# Editing a nanobody against ScmD

The target is SynChlorMet cassette protein ScmD.

Target sequence, possibly one domain of the protein: MIKSEDKPVRNEMLVLREEFDDWAILFDPDTGEGFGLNPVSVFVWKHLDGQNTMTEITKKVLAHFDETPENAHDEINEFVENLLKKGYAGYET

Starting nanobody, numbered sequentially along the chain: EVQLVESGGGLVQPGGSLRLSCVGSGRVISTHIIGWYRQAPGQEPEFLARIGFRGRTEYADSVKGRFTISRDLAKSTVYLQMDYLKPEDTAVYYCNAQRFILGTEAWGQGTQVTVSS

Here is the predicted structure of the unmutated complex.
Amino acid sequence: MIKSEDKPVRNEMLVLREEFDDWAILFDPDTGEGFGLNPVSVFVWKHLDGQNTMTEITKKVLAHFDETPENAHDEINEFVENLLKKGYAGYET
Amino acid sequence: EVQLVESGGGLVQPGGSLRLSCVGSGRVISTHIIGWYRQAPGQEPEFLARIGFRGRTEYADSVKGRFTISRDLAKSTVYLQMDYLKPEDTAVYYCNAQRFILGTEAWGQGTQVTVSS
């Protein structure tokens, strides 16, 4: 389970291809897999730099987007946990 | 379970109007971003309009000034008012429900709109 103090880092081998209207695809050049992102998940992806806690990432999302749901924190955590499971994110050692 | 049901499609003459409805289960209309899309045969799907958690609206340039998205939370319904319809608007129209960061959770079944003289 990801914790509020954790500082995840994106896998730099993945290629972010930004598409129409701020939508994007994370592309794995080794496997050819693509993973779709919306504007919010692109914003979160760009903040997975090992320097932001999950709490800080959540605060930045809430400050950046005008309309957010009450459960935004839970959705952001779920998104990042999915990336961790796929090996698209991790922690620096 | 999120469910969406579109209705209101049909045959209309050029210059006419239709109002599409997207009825959502539970509180989905207020907890999700609700979007309208269309797809004509042999064409890529096209974004038309969306309405957000607090009612903020957004439109594709191709339909600004002719289409209006709105909602009635008491009826659990999102509407797409389509005015000055053209033959090029002929397509199947879909609504969808999107989570804030997790993306699309559900699509409706679609409703056919045909604009023909």

All structures and effects on binding described here are computed predictions, not laboratory measurements.

## 1. Positions 55 and 102

What happens with G55Q in the binder's CDR2 loop and L102H in its CDR3? The mutant ranks far worse, and the starting design stays. Gly55 only grazes the target's Glu67, while Leu102 rests against the target's Glu78 and Phe79. The mutant has no reliable modelled placement, so its contacts are unknown. A polar histidine may suit Phe79 less well than leucine, but either edit could be responsible.

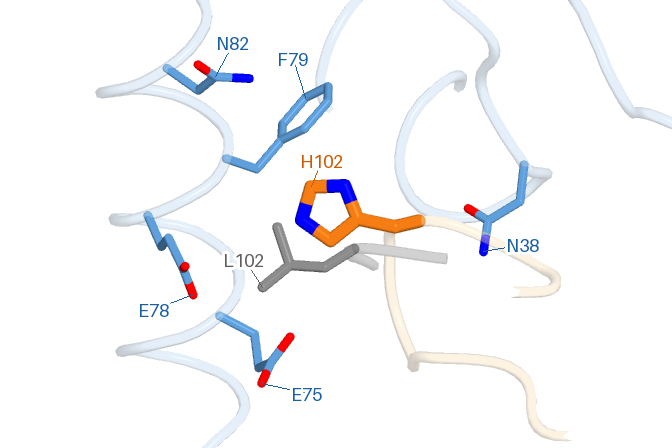
L102H near the target's Glu75, Glu78 and Phe79, with the old side chain gray, the new one orange and target residues blue. Throughout, dashed lines are the polar contacts of just the one model drawn; only those that persist from model to model count as bonds in the text.

## 2. Positions 99, 101 and 102

How do R99W, I101V and L102F fare together in CDR3? They bring a predicted gain, and this mutant becomes the best design so far.

Trp99 gives up arginine's salt bridge to the target's Glu75 but still packs against it. The shorter Val101 loses the target's Val44 while keeping Val40, Ser41, Glu75, Ile76 and Phe79. Phe102 adds Glu75 to leucine's packing partners. All three now form backbone hydrogen bonds to the target's Asn38, with others running from Val101 to Ser41 and from Phe102 to Glu75.

Elsewhere, the binder's Thr31 meets the target's Asn71, and its Arg56 loses a backbone bond to Glu67. A better-seated CDR3 may explain the gain, though no single edit can take the credit.

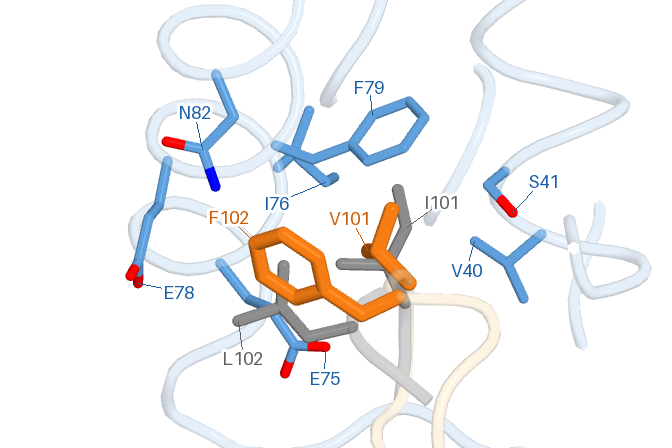
I101V and L102F beside the target's Val40, Ser41, Glu75, Ile76 and Phe79.

## 3. Positions 100 and 103

What follows from F100Y and G103L in CDR3? A large predicted loss rules out the pair. Phe100 sits among the target's Val40, Val61, Thr68, Pro69 and Ala72, with backbone bonds to Asn38 and Glu75. Gly103 lies lightly over the target's Trp23, Gly36, Leu37 and Asn38. No dependable complex emerges for the mutant. A hydroxyl may be unwelcome in the largely nonpolar pocket, or leucine may be too bulky at 103.

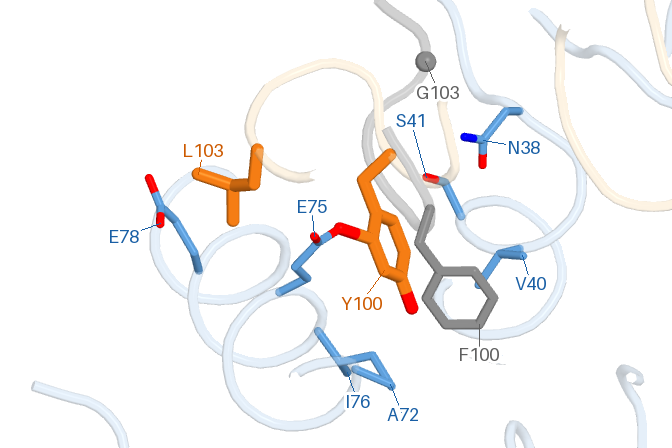
F100Y and G103L with the target's Asn38, Val40, Ala72 and Glu75.

## 4. Positions 30 and 99

What do S30K in CDR1 and W99K in CDR3 do? They are expected to reduce affinity, and neither is kept. Ser30 brushes the target's Pro69 and Glu70, whereas Lys30 finds no lasting partner. Lys99 packs against the target's Glu75 without forming a salt bridge, and the backbone bond to Asn38 disappears.

Val101 also loses its Val40 packing and Ser41 bond, and Thr31 leaves Asn71. New CDR2 backbone bonds to Glu67 and a Phe100 contact with the target's Phe65 apparently fail to compensate. Placing positive charge near acidic residues does not guarantee a salt bridge.

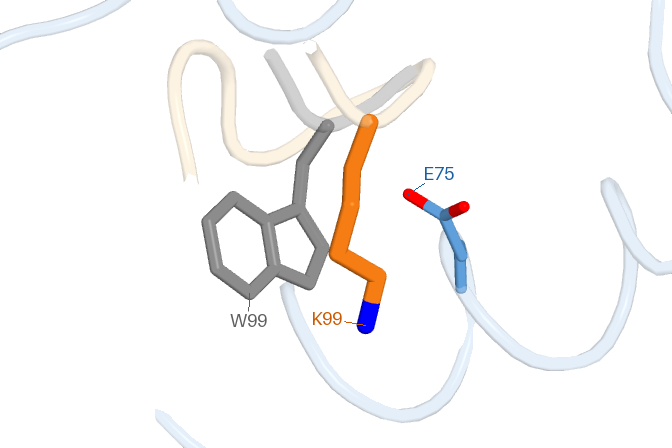
W99K next to the target's Glu75.

## 5. Positions 53 and 99

How does the design respond to F53W in CDR2 and W99F in CDR3? It ranks far worse, so both edits are dropped. Phe53 lies along the target's Glu67, Thr68 and Pro69, and Trp99 leans on Glu75. The mutant's position on the target is uncertain. Both sites remain aromatic, which suggests that ring size or shape matters at one or both.

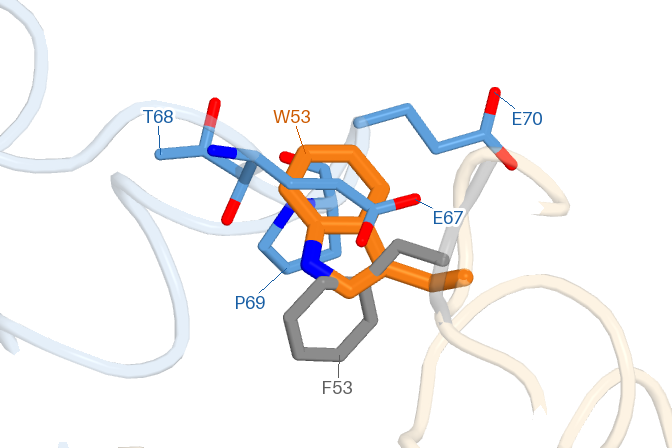
F53W, laid onto the earlier design's pose, by the target's Glu67, Thr68 and Pro69.

## 6. Positions 102 and 103

What comes of F102Y and G103P in CDR3? Predicted affinity is essentially unchanged, and the best design so far stands. Tyr102 keeps the packing on the target's Glu75 and Phe79 and hydrogen-bonds to the Phe79 backbone, but loses the Glu78 contact and the backbone bond to Glu75. Pro103 packs against the target's Trp23, Gly36 and Leu37, which glycine only skims. Gly55 and Arg56 gain backbone bonds to Glu67. These gains and losses may cancel.

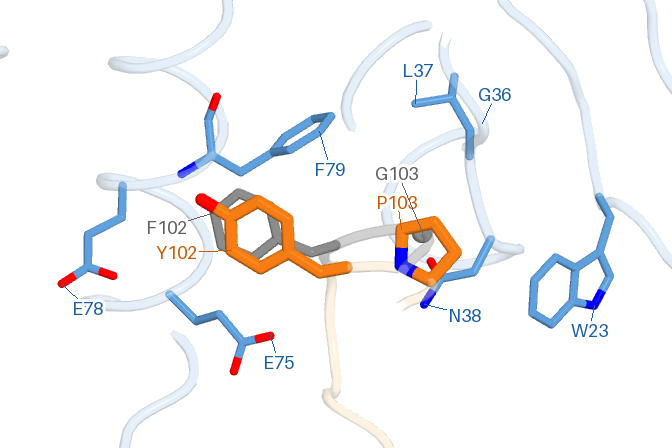
F102Y and G103P with the target's Trp23, Gly36, Leu37, Glu75 and Phe79.

## 7. Positions 53, 98 and 103

Where do F53L, Q98E and G103Q lead? The result is a large predicted loss, and the mutant is set aside without a trustworthy pose. Leucine removes the ring lying on the target's Glu67 to Pro69. Gln98 in CDR3 has no regular target contact, but glutamate adds negative charge to a loop facing acidic residues. Glutamine at 103 may be too long for the space by the target's Trp23. These explanations cannot be separated.

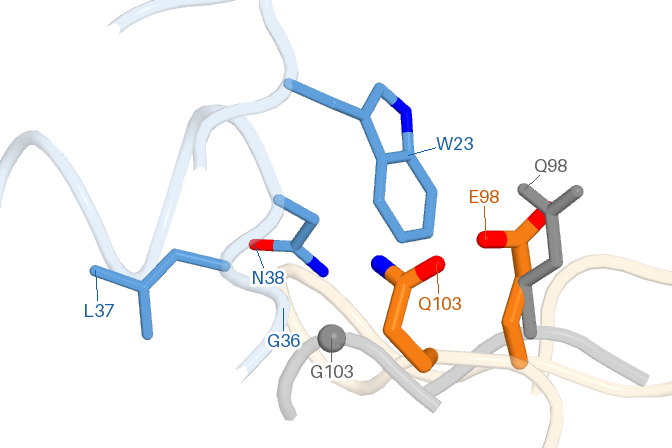
G103Q and Q98E, laid onto the earlier design's pose, with the target's Trp23, Gly36, Leu37 and Asn38.

## 8. Positions 27 and 55

What is the effect of R27L in CDR1 with G55R in CDR2? The pair is expected to reduce affinity sharply and is discarded. Arg27 forms a salt bridge with the target's Glu70, which leucine cannot make. Gly55 hardly meets the target, and the mutant cannot be placed with confidence. Both replacements of Gly55 accompany large losses, so the loop may need glycine's backbone freedom, though neither is tested alone.

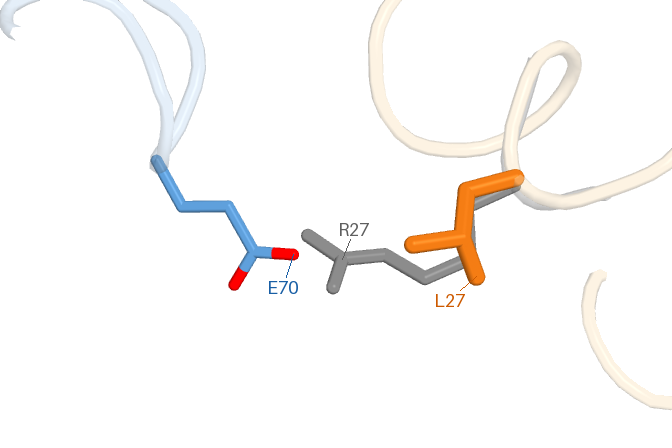
R27L, laid onto the earlier design's pose, near the target's Glu70.

## 9. Positions 52 and 53

How do G52K and F53Y perform in CDR2? The mutant ranks better and takes over as the best design so far. Lys52, like glycine, only just reaches the target's Glu67. Tyr53 keeps phenylalanine's backbone bond to Glu67 and its packing on Glu67, Thr68 and Pro69. Over in CDR3, Phe102 gains contact with the target's Asn82. Lysine's charge may complement this acidic loop, but the contacts do little to explain the gain.

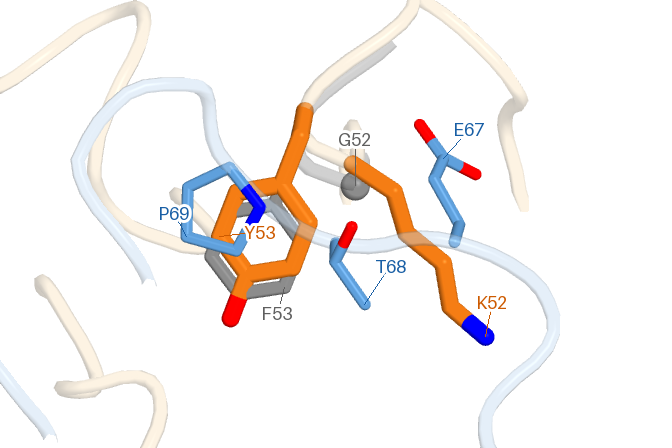
F53Y and G52K beside the target's Glu67, Thr68 and Pro69.

## 10. Positions 53 and 100

What do Y53L and F100N change? Predicted affinity falls steeply, and neither edit survives. Leucine again replaces the ring on the target's Glu67 to Pro69. Asparagine puts a small polar group where Phe100 meets the target's Val40, Val61 and Ala72. With no convincing complex to inspect, lost aromatic packing at either site is a plausible cause.

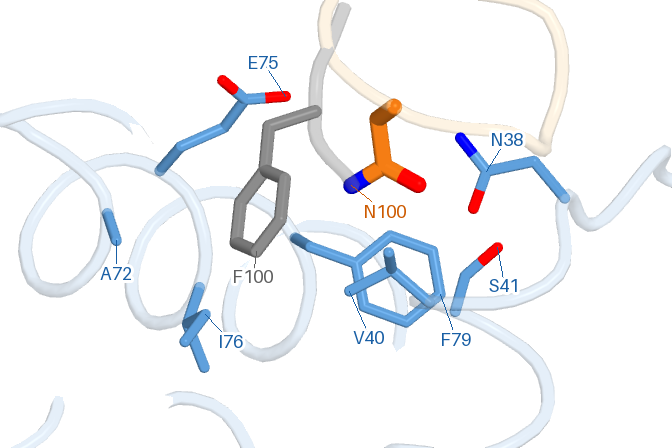
F100N, laid onto the earlier design's pose, among the target's Asn38, Val40, Ala72 and Glu75.

## 11. Positions 52 and 100

What happens when K52N accompanies F100H? The mutant ranks far worse and is not adopted. Asparagine removes a positive charge near the target's Glu67. Histidine keeps a ring at 100, but one smaller and more polar than the phenylalanine lying against the target's Val40 and Val61. The binding arrangement is unresolved, so a poor match to that pocket remains an inference.

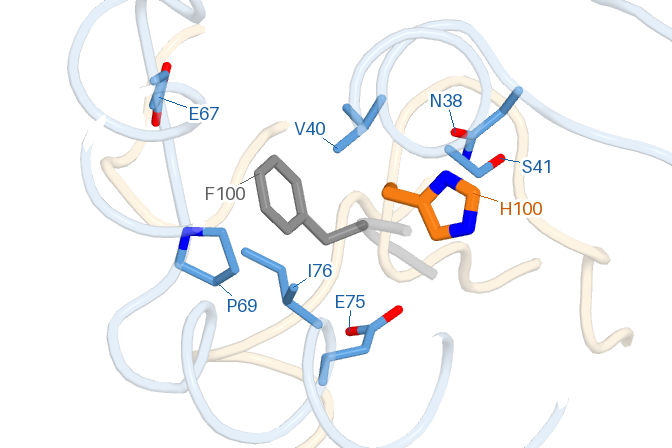
F100H, laid onto the earlier design's pose, near the target's Val40, Pro69 and Glu75.

## 12. Positions 56 and 100

How does R56K in CDR2 combine with F100Y? The outcome is a large predicted loss, leaving the best design so far in place. Arg56 forms a salt bridge with the target's Asp66, and lysine retains the charge, though with a different reach and shape. The mutant yields no credible placement. Tyr100 now features in large losses with different partners, which points toward the pocket rejecting its hydroxyl.

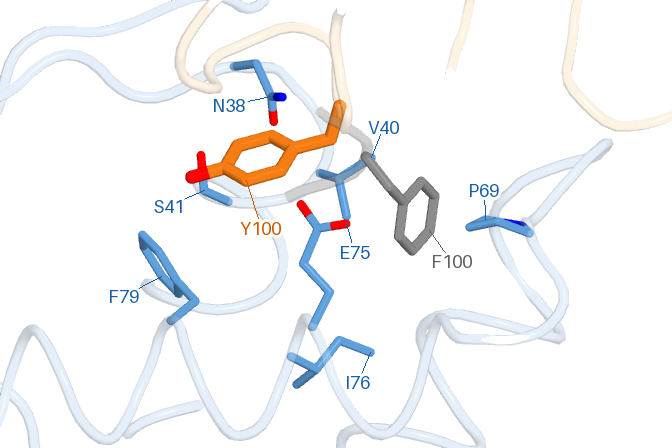
F100Y, laid onto the earlier design's pose, near the target's Val40, Pro69 and Ile76.

## 13. Positions 53 and 56

What results from Y53H and R56N in CDR2? These edits are expected to reduce affinity greatly, and both are rejected. His53 hydrogen-bonds to the backbone of the target's Glu67 and still packs on Thr68 and Pro69, but no longer on Glu67. Asn56 packs against and hydrogen-bonds to Glu67, replacing arginine's salt bridge to Asp66. The neutral bonds seem a poor exchange for a charge pair and a larger ring.

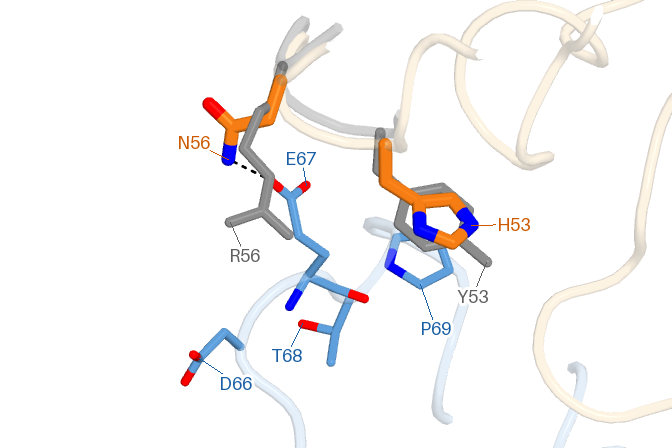
Y53H and R56N along the target's Asp66, Glu67, Thr68 and Pro69.

## 14. Positions 101 and 102

What do V101L and F102I do to CDR3? The mutant ranks far worse, so Val101 and Phe102 remain. Leu101 has the same packing partners as valine and keeps the backbone bond to the target's Ser41, but loses those to Asn38 and Glu75. Ile102 retains only its backbone bond to Asn38, giving up all packing on Glu75, Glu78, Phe79 and Asn82.

Phe100 trades Val61 for Glu75 and Ile76, Trp99 leaves Glu75, and Thr31 leaves Asn71. The loop appears to sit differently, suggesting that shape matters as well as hydrophobicity.

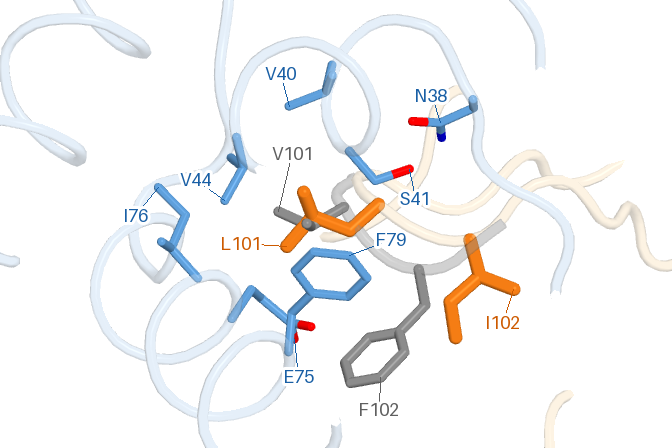
V101L and F102I with the target's Asn38, Ser41, Glu75 and Phe79.

## 15. Positions 54 and 102

How do R54A in CDR2 and F102K in CDR3 turn out? They produce a large predicted loss and go no further. Arg54 packs against the target's Glu67 and bonds to it through the backbone, while Phe102 covers the helix from Glu75 to Asn82. No well-defined complex is predicted. Alanine offers less surface, and lysine, despite the nearby glutamates, may be a poor substitute for a flat ring against Phe79.

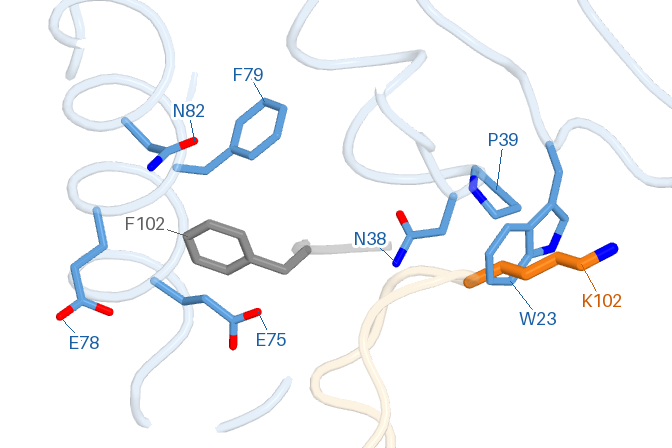
F102K, laid onto the earlier design's pose, by the target's Glu75, Glu78, Phe79 and Asn82.

## 16. Positions 54 and 103

What follows from R54S and G103A? The pair is expected to enhance affinity and is carried forward in the new best design so far. Ser54 loses arginine's packing on the target's Glu67, but keeps the backbone bond and adds a side-chain hydrogen bond. Ala103 turns glycine's faint contact into packing on the target's Trp23, Gly36, Leu37 and Asn38. Its methyl group probably fills a shallow space, although either edit could supply the gain.

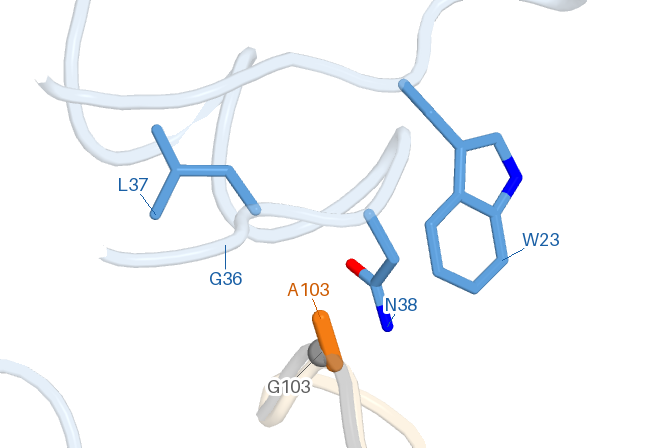
G103A against the target's Trp23, Gly36, Leu37 and Asn38.

## 17. Positions 53 and 101

What happens with Y53F and V101A? The mutant ranks far worse, and both edits are left behind. Tyr53 lies on the target's Glu67 to Pro69, and Val101 nestles among Val40, Ser41, Glu75, Ile76 and Phe79. The mutant's docking is too uncertain to read. Since earlier designs accommodate Phe53, suspicion falls on Ala101, which may leave its hydrophobic site underfilled.

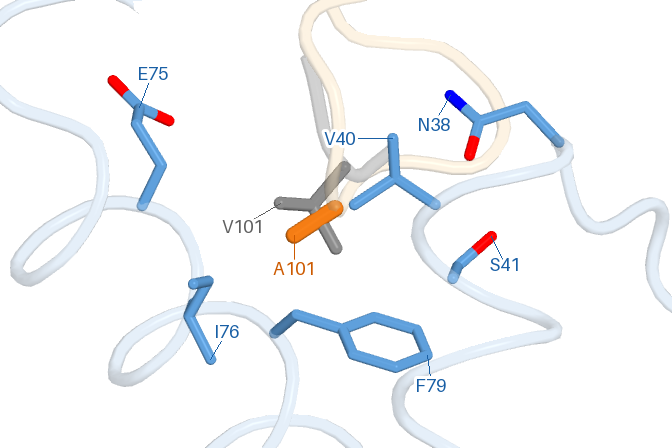
V101A among the target's Val40, Ser41, Ile76 and Phe79.

## 18. Positions 56 and 100

How do R56D and F100H fare? A large predicted loss leaves the best design so far unchanged. Arg56 now forms its salt bridge with the target's Glu67, which aspartate would be expected to repel. Histidine again brings polarity to the pocket around the target's Val40 and Val61. Either could explain why the mutant has no settled pose.

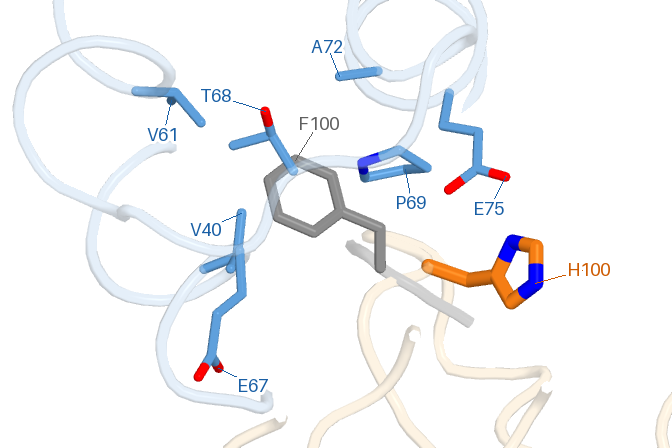
F100H among the target's Val40, Val61, Thr68, Pro69 and Ala72.

## What this target wants from a binder

The overall best is mutant 16, carrying G52K, F53Y, R54S, R99W, I101V, L102F and G103A. It ranks far better than the start and has a confidently predicted interface.

Final sequence: EVQLVESGGGLVQPGGSLRLSCVGSGRVISTHIIGWYRQAPGQEPEFLARIKYSGRTEYADSVKGRFTISRDLAKSTVYLQMDYLKPEDTAVYYCNAQWFVFATEAWGQGTQVTVSS

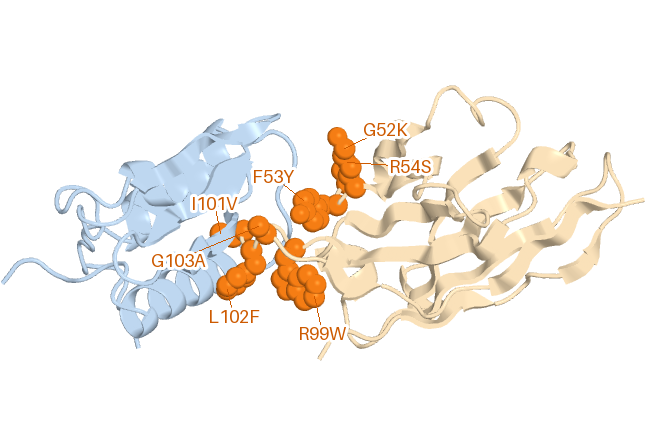
The final complex, with the target pale blue, the binder pale orange and side chains that differ from the start as orange spheres.

The predictions favor a closely fitted, hydrophobic CDR3 whose backbone bonds to the target's Asn38, Ser41 and Glu75. Phe100 fills the pocket by Val40 and Val61, with Trp99 alongside on Glu75. Position 101 suits valine against Ile76 and Phe79, position 102 a phenylalanine or possibly tyrosine ring over Phe79, and position 103 a compact residue such as alanine by Trp23.

Along the target's acidic loop, they favor tyrosine or phenylalanine at binder position 53, serine at 54 for a hydrogen bond to Glu67, and arginine at 56 for a salt bridge. Lys52 also packs on Glu67, while the binder's Ser30 and Thr31 meet Glu70 and Asn71.

The changes to avoid are polar replacements for Phe100, alanine or leucine at 101, isoleucine or polar side chains such as histidine and lysine at 102, long side chains at 103, and replacement of Gly55 or Arg56. Because every mutant combines edits, these preferences are inferred from patterns, and the best supported is keeping Phe100.